Designing an antibody Fv against a Lentisphaerota AsnC family transcriptional regulator

The target, an AsnC family transcriptional regulator from Lentisphaerota: MTTAIVLINVQRPKLKSVCEKVAEIQGISEVYTVAGEYDLVAMLKINDVTQMSKILTDRMSVIDGITHTRTLLALDVTAKKWTA

The starting Fv, numbered sequentially along each chain (H: marks heavy-chain residues, L: light-chain residues, and target residues have no prefix): VH: QVQLVQSGAEVKKPGASVKVSCKASGYTLDVGAIHWVRQAPGQGLEWMGTIFISDGDTNYAQKFQGRVSMTRDTSTSTVYMELSSLRYEDTAVYYCARSHQAKIHYADGSIDDGGYYWGQGTLVTVSS VL: QSVLTQPASVSGSPGQSITISCTGTSSDIGGFDYVSWYQQHPGKAPKLMIYEVSKRPSGVSSRFSGSKSGNTASLTISGLQAEDEADYYCFSYDDSGDGVFGGGTKLTVL

The two are predicted to dock like this:
């Protein structure tokens, strides 16, 4: 399994609708609303790179309100589980 | 208590239309997706389509294109499914369901995990 | 349109483990980690038991587990109990975004 980190910019009035549509895409596990250069960060879990391309071109890029995306392919992860 | 409450059973003639309502109770329905699923007597579940609440956009199963219309009214936290040109095979229980696969993390620290709620179902009977 | 194939029925005795299969294609089950499993008792709405292949919603017993290999997803129920007797449906999206249910499996507890 590979994780792609998708950085998404949206038209301001479309943020809510883009967020809800991205969250329904197969393979998206989490969506973050963020501050800074981008508006959303989506975590895409895929079995291989061809599935990543299919999701990005066929499902995500067609969402009305997305102005720009940038995809970072994760090579490794170091993580700590936080417990409340 | 979060729940989806659907309108009551209906009996319709072939060629008529039916409009089923699905009202969110215990939370405000302003974002996310609602799915409509039907089940003919003795049969399995059949996905009909999805409505996105924020902008009212829809994705319909190809089988129902041209006959189904899904709408929402955020002021009443209610979604609607209308099926036109009813046939005998449209006799089924119609469910609305809130299902949302990805967690959405908001900047204020809140999380929308969508919940996993089904309405109680609405029986629509098509008979002459 | 994608088809998800499930056995029509499975059975087991109390305390046993059983597995229900759901077979699709590389366009749905095989392509994405996005399989859900629903339990439906007679006259009731379906209840989500598993999402994203193997994740359990809050309140679902750890006796229910999910997995996938290739184009086949599996729901496993360990420590089978009488109340597990129900219909079970797998669900996924195809690569055009249309939702697809499997045909359903009737679980009988003997």
């Amino acid at each position: 399994m590979t994780t792609a980190i998708v950085l998404i910019n949206v038209q301001r009035p479309k943020l809510k609708s883009v967020c809800e549509k991205v969250a329904e895409i197969q393979g998206i596990s989490e969506v973050y609303t963020v501050a800074g250069e981008y508006d959303l960060v989506a975590m895409l879990k895929i079995n291989d790179v061809t599935q990543m391309s299919k999701i990005l071109t066929d499902r995500m890029s067609v969402i009305d309100g997305i102005t720009h995306t940038r995809t970072l392919l994760a090579l490794d992860v170091t993580a700590k589980k936080w417990t409340a | 208590q979060v729940q989806l409450v659907q309108s009551g059973a209906e009996v319709k003639k072939p060629g008529a239309s039916v409009k089923v309502s699905c009202k969110a109770s215990g939370y405000t329905l302003d974002v996310g997706a609602i799915h409509w699923v039907r089940q003919a007597p003795g049969q399995g579940l059949e996905w009909m389509g999805t409505i996105f609440i924020s902008d009212g956009d829809t994705n319909y199963a190809q089988k129902f294109q041209g006959r189904v219309s899904m709408t929402r009214d955020t002021s009443t936290s209610t979604v609607y499914m209308e099926l036109s040109s009813l046939r005998y095979e449209d006799t089924a229980v119609y469910y609305c369901a809130r299902s949302h696969q990805a967690k959405i993390h908001y900047a204020d620290g809140s999380i929308d995990d969508g919940g996993y709620y089904w309405g109680q179902g609405t029986l629509v009977t098509v008979s002459s | 349109q994608s088809v998800l194939t499930q056995p029509a029925s499975v059975s087991g005795s109390p305390g046993q483990s059983i597995t229900i299969s759901c077979t699709g294609t590389s366009s749905d089950i095989g392509g994405f980690d996005y399989v859900s499993w629903y339990q439906q008792h007679p006259g009731k709405a379906p209840k989500l038991m598993i999402y994203e292949v193997s994740k359990r919603p809050s309140g679902v017993s750890s006796r229910f587990s999910g997995s996938k290999s290739g184009n086949t997803a599996s729901l496993t129920i360990s420590g089978l109990q009488a109340e597990d007797e129900a219909d079970y449906y797998c669900f996924s999206y195809d690569d055009s975004g249309d939702g697809v249910f499997g045909g359903g499996t009737k679980l009988t507890v003997l």

Every structure and binding effect below is a computational prediction, not a measurement.

Problem 1. If the starting design acquires H:Ser54Gln, L:Tyr34Ser and L:Glu52Val, which way does predicted binding move?

Solution. Sharply downward, so the start remains the current lead. H:Ser54 in CDR-H2 sits against helical Lys16 and Ser17, its backbone hydrogen-bonding to Glu20. L:Tyr34 rests on Gln26, and L:Glu52 grazes Ser29. The variant cannot be placed reliably on the target; crowding at H:54 or lost aromatic contact at L:34 could be responsible.

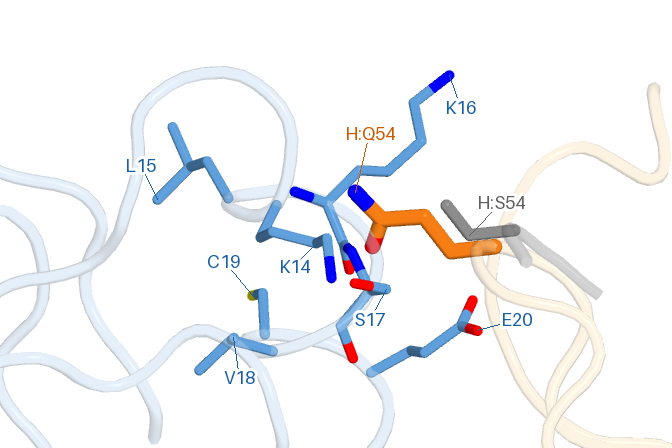
H:Ser54Gln is overlaid on the earlier pose near Lys16, Ser17 and Glu20, with the old side chain gray, the new one orange and target residues blue. Dashes in these pictures mark polar contacts in a single prediction; the discussion ignores those that don't recur across predictions.

Problem 2. Do H:His35Ala and H:Ser54Asn weaken or strengthen predicted binding?

Solution. They weaken it greatly, leaving no dependable binding arrangement. Alanine cannot make the hydrogen bond from H:His35 in CDR-H1 to Glu24, and asparagine again enlarges H:54 beside the helix. This trial cannot separate the two effects.

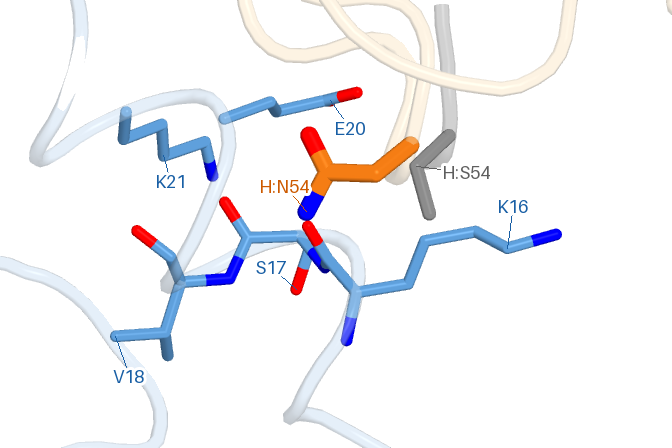
H:Ser54Asn is overlaid on the earlier pose near Lys16, Ser17 and Glu20.

Problem 3. In deciding which designs to keep, should we expect the H:Ser99Leu, L:Tyr93Trp variant to bind worse than the current lead?

Solution. No, it should bind far better, and it becomes the current lead. H:Ser99 in CDR-H3 only brushes Glu24, and leucine has no consistent target contact. In CDR-L3, tryptophan lies against Gln26 just as tyrosine does. Its broader ring may cover that loop residue better, or leucine may support CDR-H3 internally, but the contacts do not explain so large a gain.

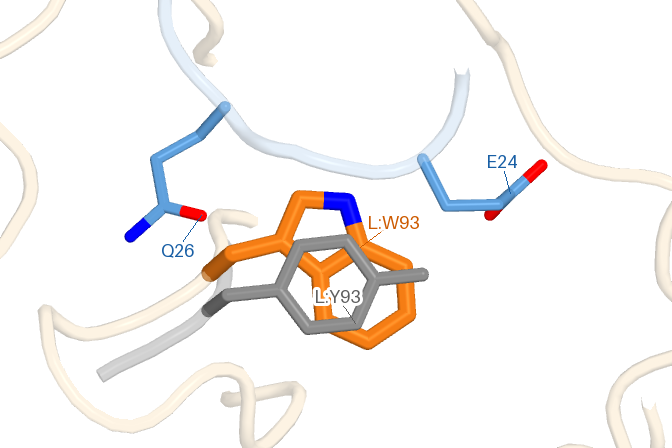
L:Tyr93Trp is shown with Glu24 and Gln26.

Problem 4. Is the H:Phe52Asn, H:Asp55Leu, H:Tyr106Gln variant predicted to bind more tightly than the current lead?

Solution. No, far less tightly, and its position on the target is uncertain. H:Phe52 spans Glu20, Lys21 and Glu24, H:Asp55 touches Ser17 and forms a salt bridge with Lys21, and H:Tyr106 leans on Thr33. Losing two rings and a charge pair probably outweighs any relief from removing an acid near Glu20.

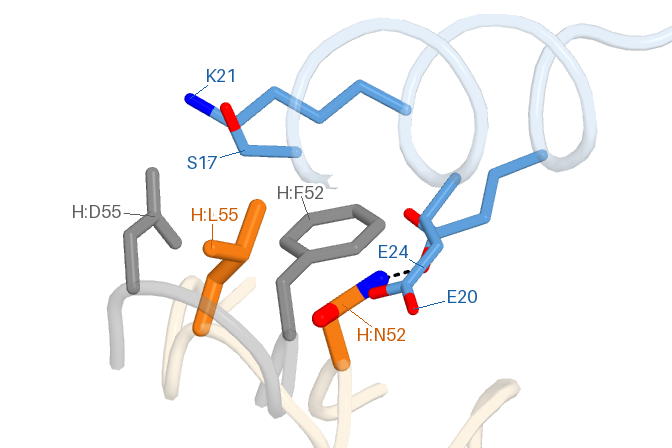
H:Asp55Leu and H:Phe52Asn are shown with Ser17, Glu20, Lys21 and Glu24.

Problem 5. Summarise the predicted binding consequence of H:Gly32Asp, L:Asp33Gln and L:Ser96Asn.

Solution. Greatly reduced binding, with no trustworthy model of the complex. The H:Gly32 backbone hydrogen-bonds to Glu20, so aspartate there may bring two negative charges together. Glutamine also removes the charge of L:Asp33, which hydrogen-bonds to Asn47, while L:Ser96 only skims Arg59. No single cause is established.

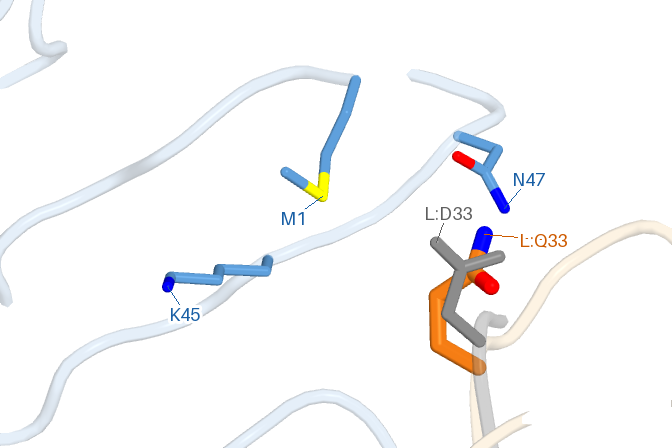
L:Asp33Gln is overlaid on the earlier pose near Met1, Lys45 and Asn47.

Problem 6. If the current lead acquires H:Ala102Val, L:Gly30Gln and L:Ser96Gln, which way does predicted binding move?

Solution. Downward. H:Ala102 in CDR-H3 nestles among Ala23, Ile28, Ser29 and Glu30, with a backbone hydrogen bond to Ala23. Valine keeps only the packing against Ala23 and Ile28. Other CDR-H3 contacts with Ala23, Glu30 and Thr33 vanish despite some gains elsewhere, suggesting that the branched side chain displaces the loop. L:30 loses its faint contact with Asn47, and L:96 still grazes Arg59.

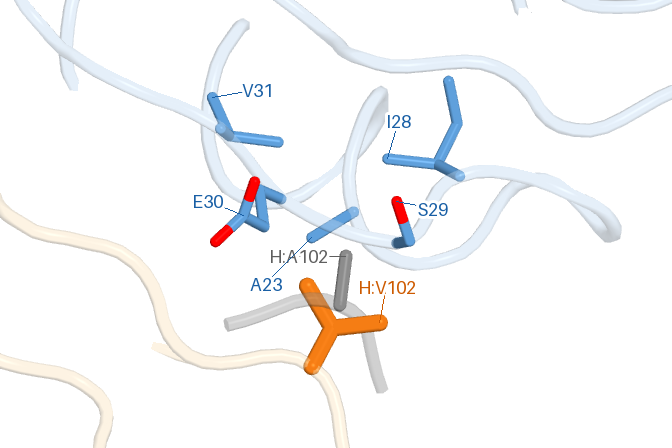
H:Ala102Val is shown with Ala23, Ile28, Ser29 and Glu30.

Problem 7. Does L:Asp33Glu weaken or strengthen predicted binding?

Solution. It strengthens it, and the variant becomes the current lead. This CDR-L1 position trades a hydrogen bond to Asn47 for packing against Met1 and Lys45, while L:Tyr34 regains contact with Gln26. The extra methylene probably lets the acid reach further toward the positively charged lysine.

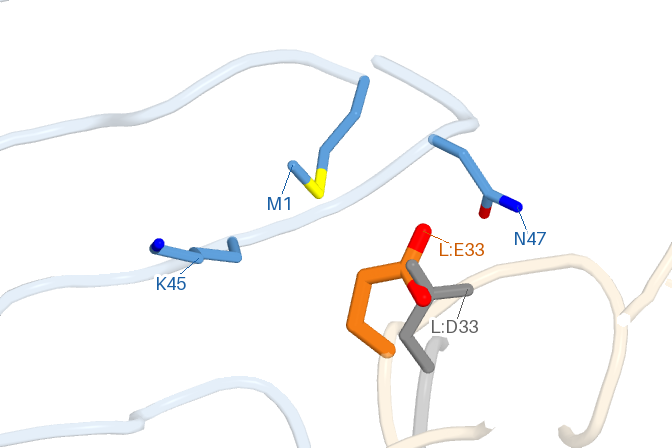
L:Asp33Glu is shown with Met1, Lys45 and Asn47.

Problem 8. Should we expect the L:Glu52Asn variant to bind worse than the current lead?

Solution. No, about the same, and the current lead stays. The CDR-L2 glutamate only grazes Ser29, and asparagine makes no lasting contact, so this marginal charge seems dispensable.

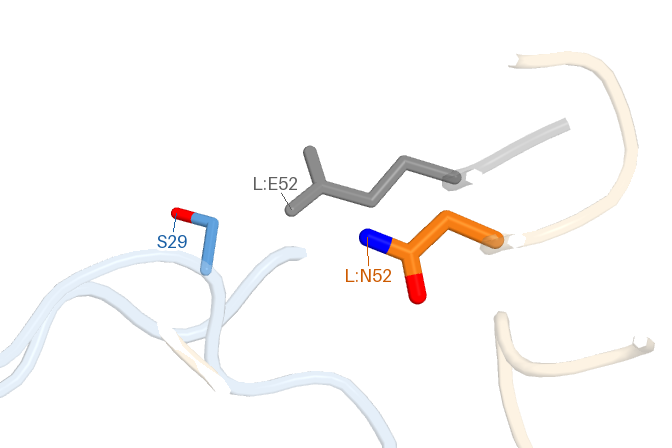
L:Glu52Asn is shown with Ser29.

Problem 9. Is the H:Ala102Trp, L:Ser26Ala variant predicted to bind more tightly than the current lead?

Solution. No, far less tightly. Tryptophan touches Ala23 and Glu24 and hydrogen-bonds to the latter, but loses alanine's backbone bond to Ala23 and its contacts with Ile28, Ser29 and Glu30. L:26 keeps its backbone bond to Gln51, so excess bulk at H:102 is the likelier cause, as with valine.

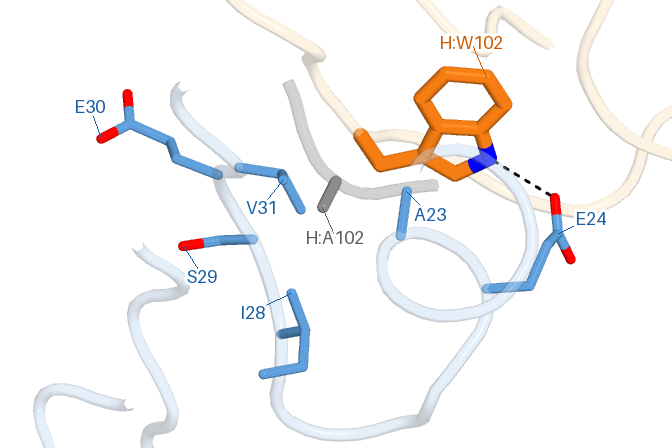
H:Ala102Trp is shown with Ala23, Glu24, Ile28, Ser29 and Glu30.

Problem 10. Summarise the predicted binding consequence of H:Val31Ser, H:Gly32Lys and L:Ser96Glu.

Solution. Enhanced binding, and all three carry into the current lead. H:31 shifts from Lys16 to Glu20, and H:32 gives up its backbone bond to Glu20 for a glancing contact. Meanwhile H:Asp30 gains a salt bridge with Lys16, the H:Ala33 and H:Ile53 backbones bond to Glu20, and H:Asp55 no longer crowds that acid. L:96 still only brushes Arg59. The gain plausibly comes from CDR-H1 resettling on the helix, though no substitution is isolated.

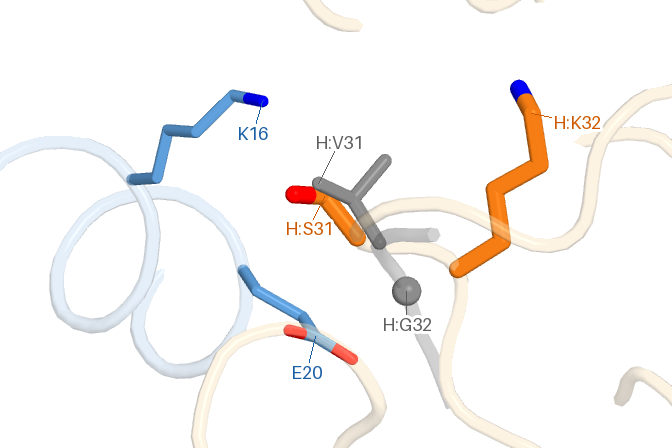
H:Val31Ser and H:Gly32Lys are shown with Lys16 and Glu20.

Problem 11. If the current lead acquires H:Ile53Leu and L:Phe32Leu, which way does predicted binding move?

Solution. Downward. H:53 keeps its backbone bond to Glu20. L:32 still meets Gln26 and Ile55 but exchanges Lys54 for Gln51. CDR-L1 gains backbone bonds to Asn47 and Asp48, while those from L:Ser26 to Lys54 and L:Asp94 to Gln26 disappear, as does the H:Ser54 contact with Lys16. The flat ring may seat the light chain better than leucine does.

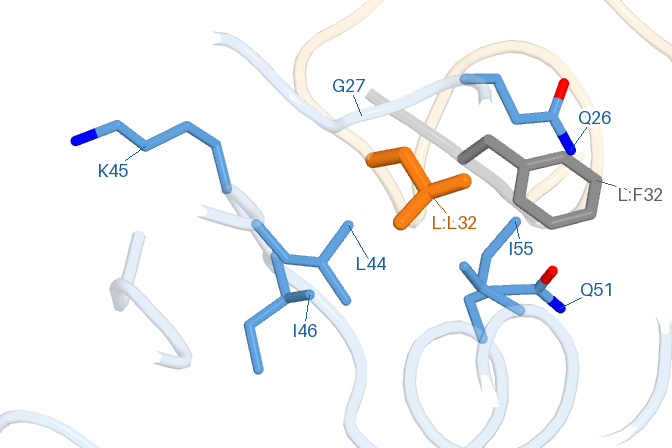
L:Phe32Leu is shown with Gln26, Gln51 and Ile55.

Problem 12. Does H:Lys103Met weaken or strengthen predicted binding?

Solution. Neither; it holds steady, and the current lead stays. Both residues pair backbone to backbone with Ser29 and Val31 in a target strand, an interaction that needs no side-chain charge.

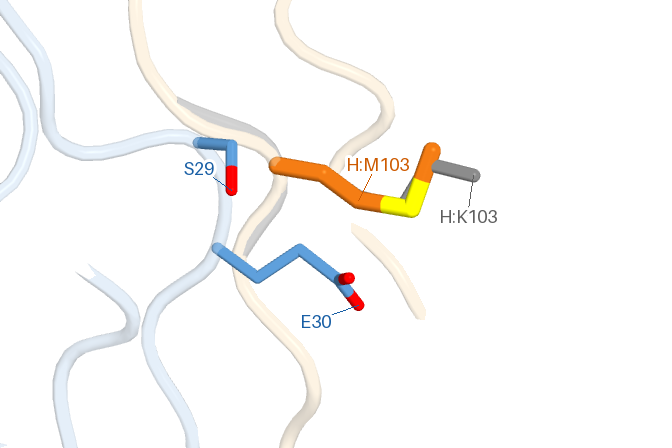
H:Lys103Met is shown with Ser29 and Glu30.

Problem 13. Should we expect the H:Lys103Ile, H:His105Arg variant to bind worse than the current lead?

Solution. No, about the same, so neither is adopted. Isoleucine preserves the backbone pairing at H:103. Arginine replaces histidine's hydrogen bond to Glu30 with a salt bridge, while retaining backbone pairing with Val31 and Thr33 and packing against Tyr32. The cost of stripping water from the charges may offset the new bridge.

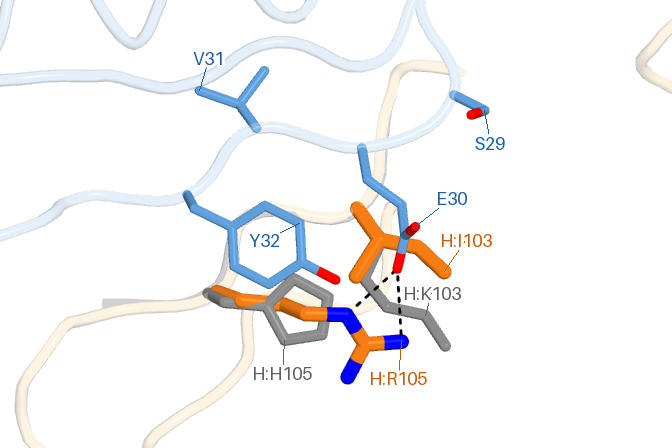
H:His105Arg and H:Lys103Ile are shown with Ser29, Glu30, Val31 and Tyr32.

Problem 14. Is the H:Ser31Arg, L:Gly31Val, L:Asp94Asn variant predicted to bind more tightly than the current lead?

Solution. No, far less tightly. Arginine keeps serine's contact with Glu20 but brings positive charge against Lys16. L:31 goes from grazing Gln51 and Lys54 to packing against and backbone-bonding with Gln51, while L:94 loses its backbone bond to Gln26 and merely skims Arg59. H:Ala102 also loses its bond to Ala23. Repulsion and shifted loops probably outweigh the new contacts, including those of H:Ala107 with Thr33.

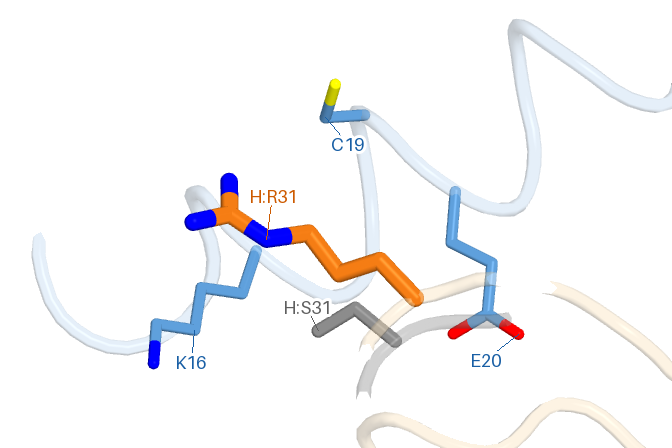
H:Ser31Arg is shown with Lys16, Cys19 and Glu20.

Problem 15. Summarise the predicted binding consequence of H:Asp57Leu.

Solution. Reduced binding. Leucine still touches Lys21 but cannot form aspartate's salt bridge. This lone substitution suggests that the charge matters here in CDR-H2, even with H:Asp55 serving the same lysine.

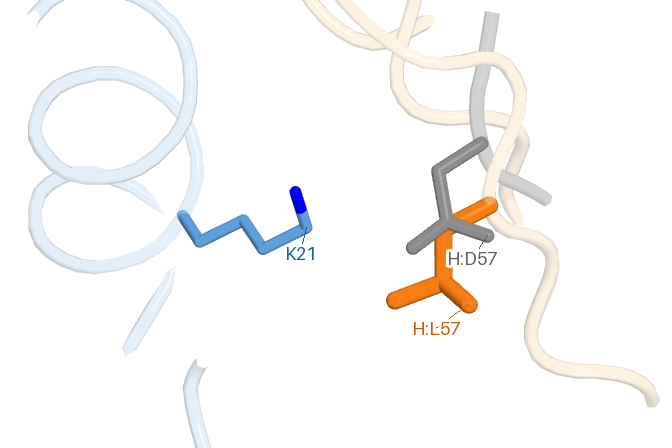
H:Asp57Leu is shown with Lys21.

Problem 16. If the current lead acquires H:Ile53Thr, which way does predicted binding move?

Solution. Probably nowhere, and isoleucine stays. Threonine makes the same backbone bond to Glu20, so the side chain appears secondary. That points tentatively to L:Phe32Leu as the cause of the loss in trial 11.

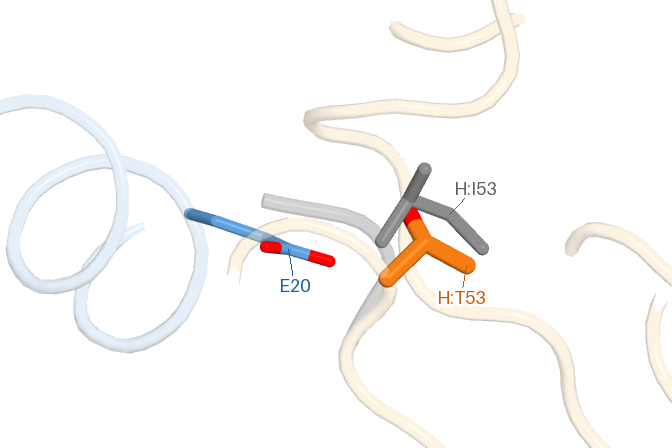
H:Ile53Thr is shown with Glu20.

Problem 17. Do H:Lys32Gly and L:Tyr34Phe weaken or strengthen predicted binding?

Solution. They weaken it. Glycine recovers its backbone bond to Glu20, but H:Ala33 and H:Ile53 lose theirs, and the H:Asp30 salt bridge with Lys16 gives way to a backbone bond. Phenylalanine still rests on Gln26. This reverses much of trial 10, suggesting that H:Lys32 shapes CDR-H1, although the missing tyrosine hydroxyl may also count.

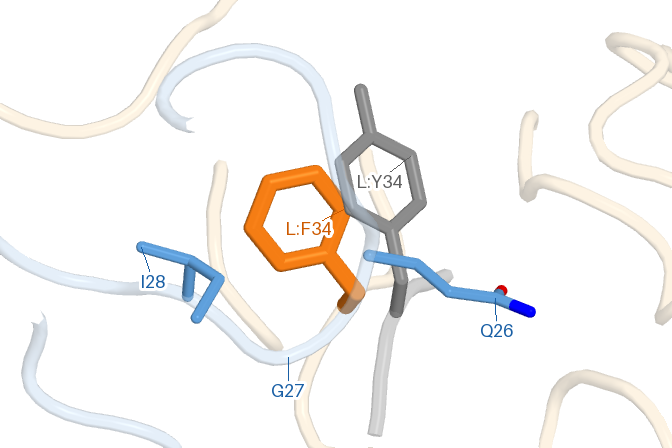
L:Tyr34Phe is shown with Gln26, Gly27 and Ile28.

The best design overall comes from trial 10 and is predicted to bind far better than the start, with a confidently modelled interface. It carries H:Val31Ser, H:Gly32Lys, H:Ser99Leu, L:Asp33Glu, L:Tyr93Trp and L:Ser96Glu.

Its sequence is: VH: QVQLVQSGAEVKKPGASVKVSCKASGYTLDSKAIHWVRQAPGQGLEWMGTIFISDGDTNYAQKFQGRVSMTRDTSTSTVYMELSSLRYEDTAVYYCARLHQAKIHYADGSIDDGGYYWGQGTLVTVSS VL: QSVLTQPASVSGSPGQSITISCTGTSSDIGGFEYVSWYQQHPGKAPKLMIYEVSKRPSGVSSRFSGSKSGNTASLTISGLQAEDEADYYCFSWDDEGDGVFGGGTKLTVL

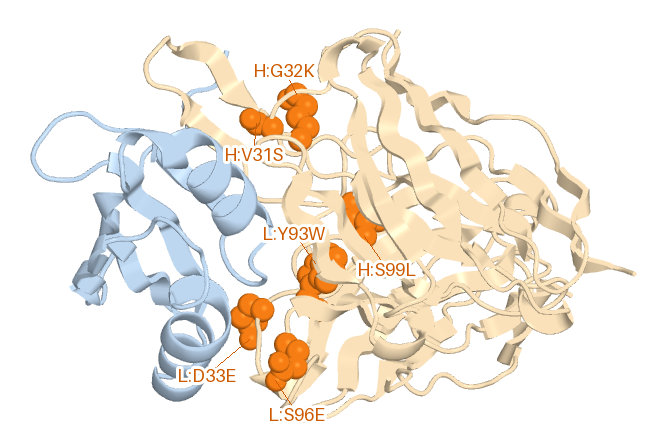
The final complex shows the target in pale blue, the binder in pale orange and side chains that differ from the start as orange spheres.

Along the target helix from Lys16 to Glu24, the predictions favor matched charges: H:Asp30 facing Lys16, and H:Asp55 and H:Asp57 facing Lys21. They also favor H:Phe52 across the helix, H:His35 bonding to Glu24, and the pairing of H:Ser31 with H:Lys32, which accompanies backbone bonds to Glu20.

At the strand from Ser29 to Thr33, they favor CDR-H3 backbone pairing with a small alanine at H:102, while H:103 and H:105 tolerate other side chains. Around Gln26 they favor the aromatic L:Phe32, L:Tyr34 and L:Trp93, the last introduced together with H:Leu99. Beside Met1 and Lys45, they prefer glutamate's reach at L:33.

The predictions disfavor a hydrophobic replacement for H:Asp57. From combined substitutions, they also caution against bulk at H:102 or H:54, arginine at H:31, aspartate at H:32 and loss of the interface's aromatic rings.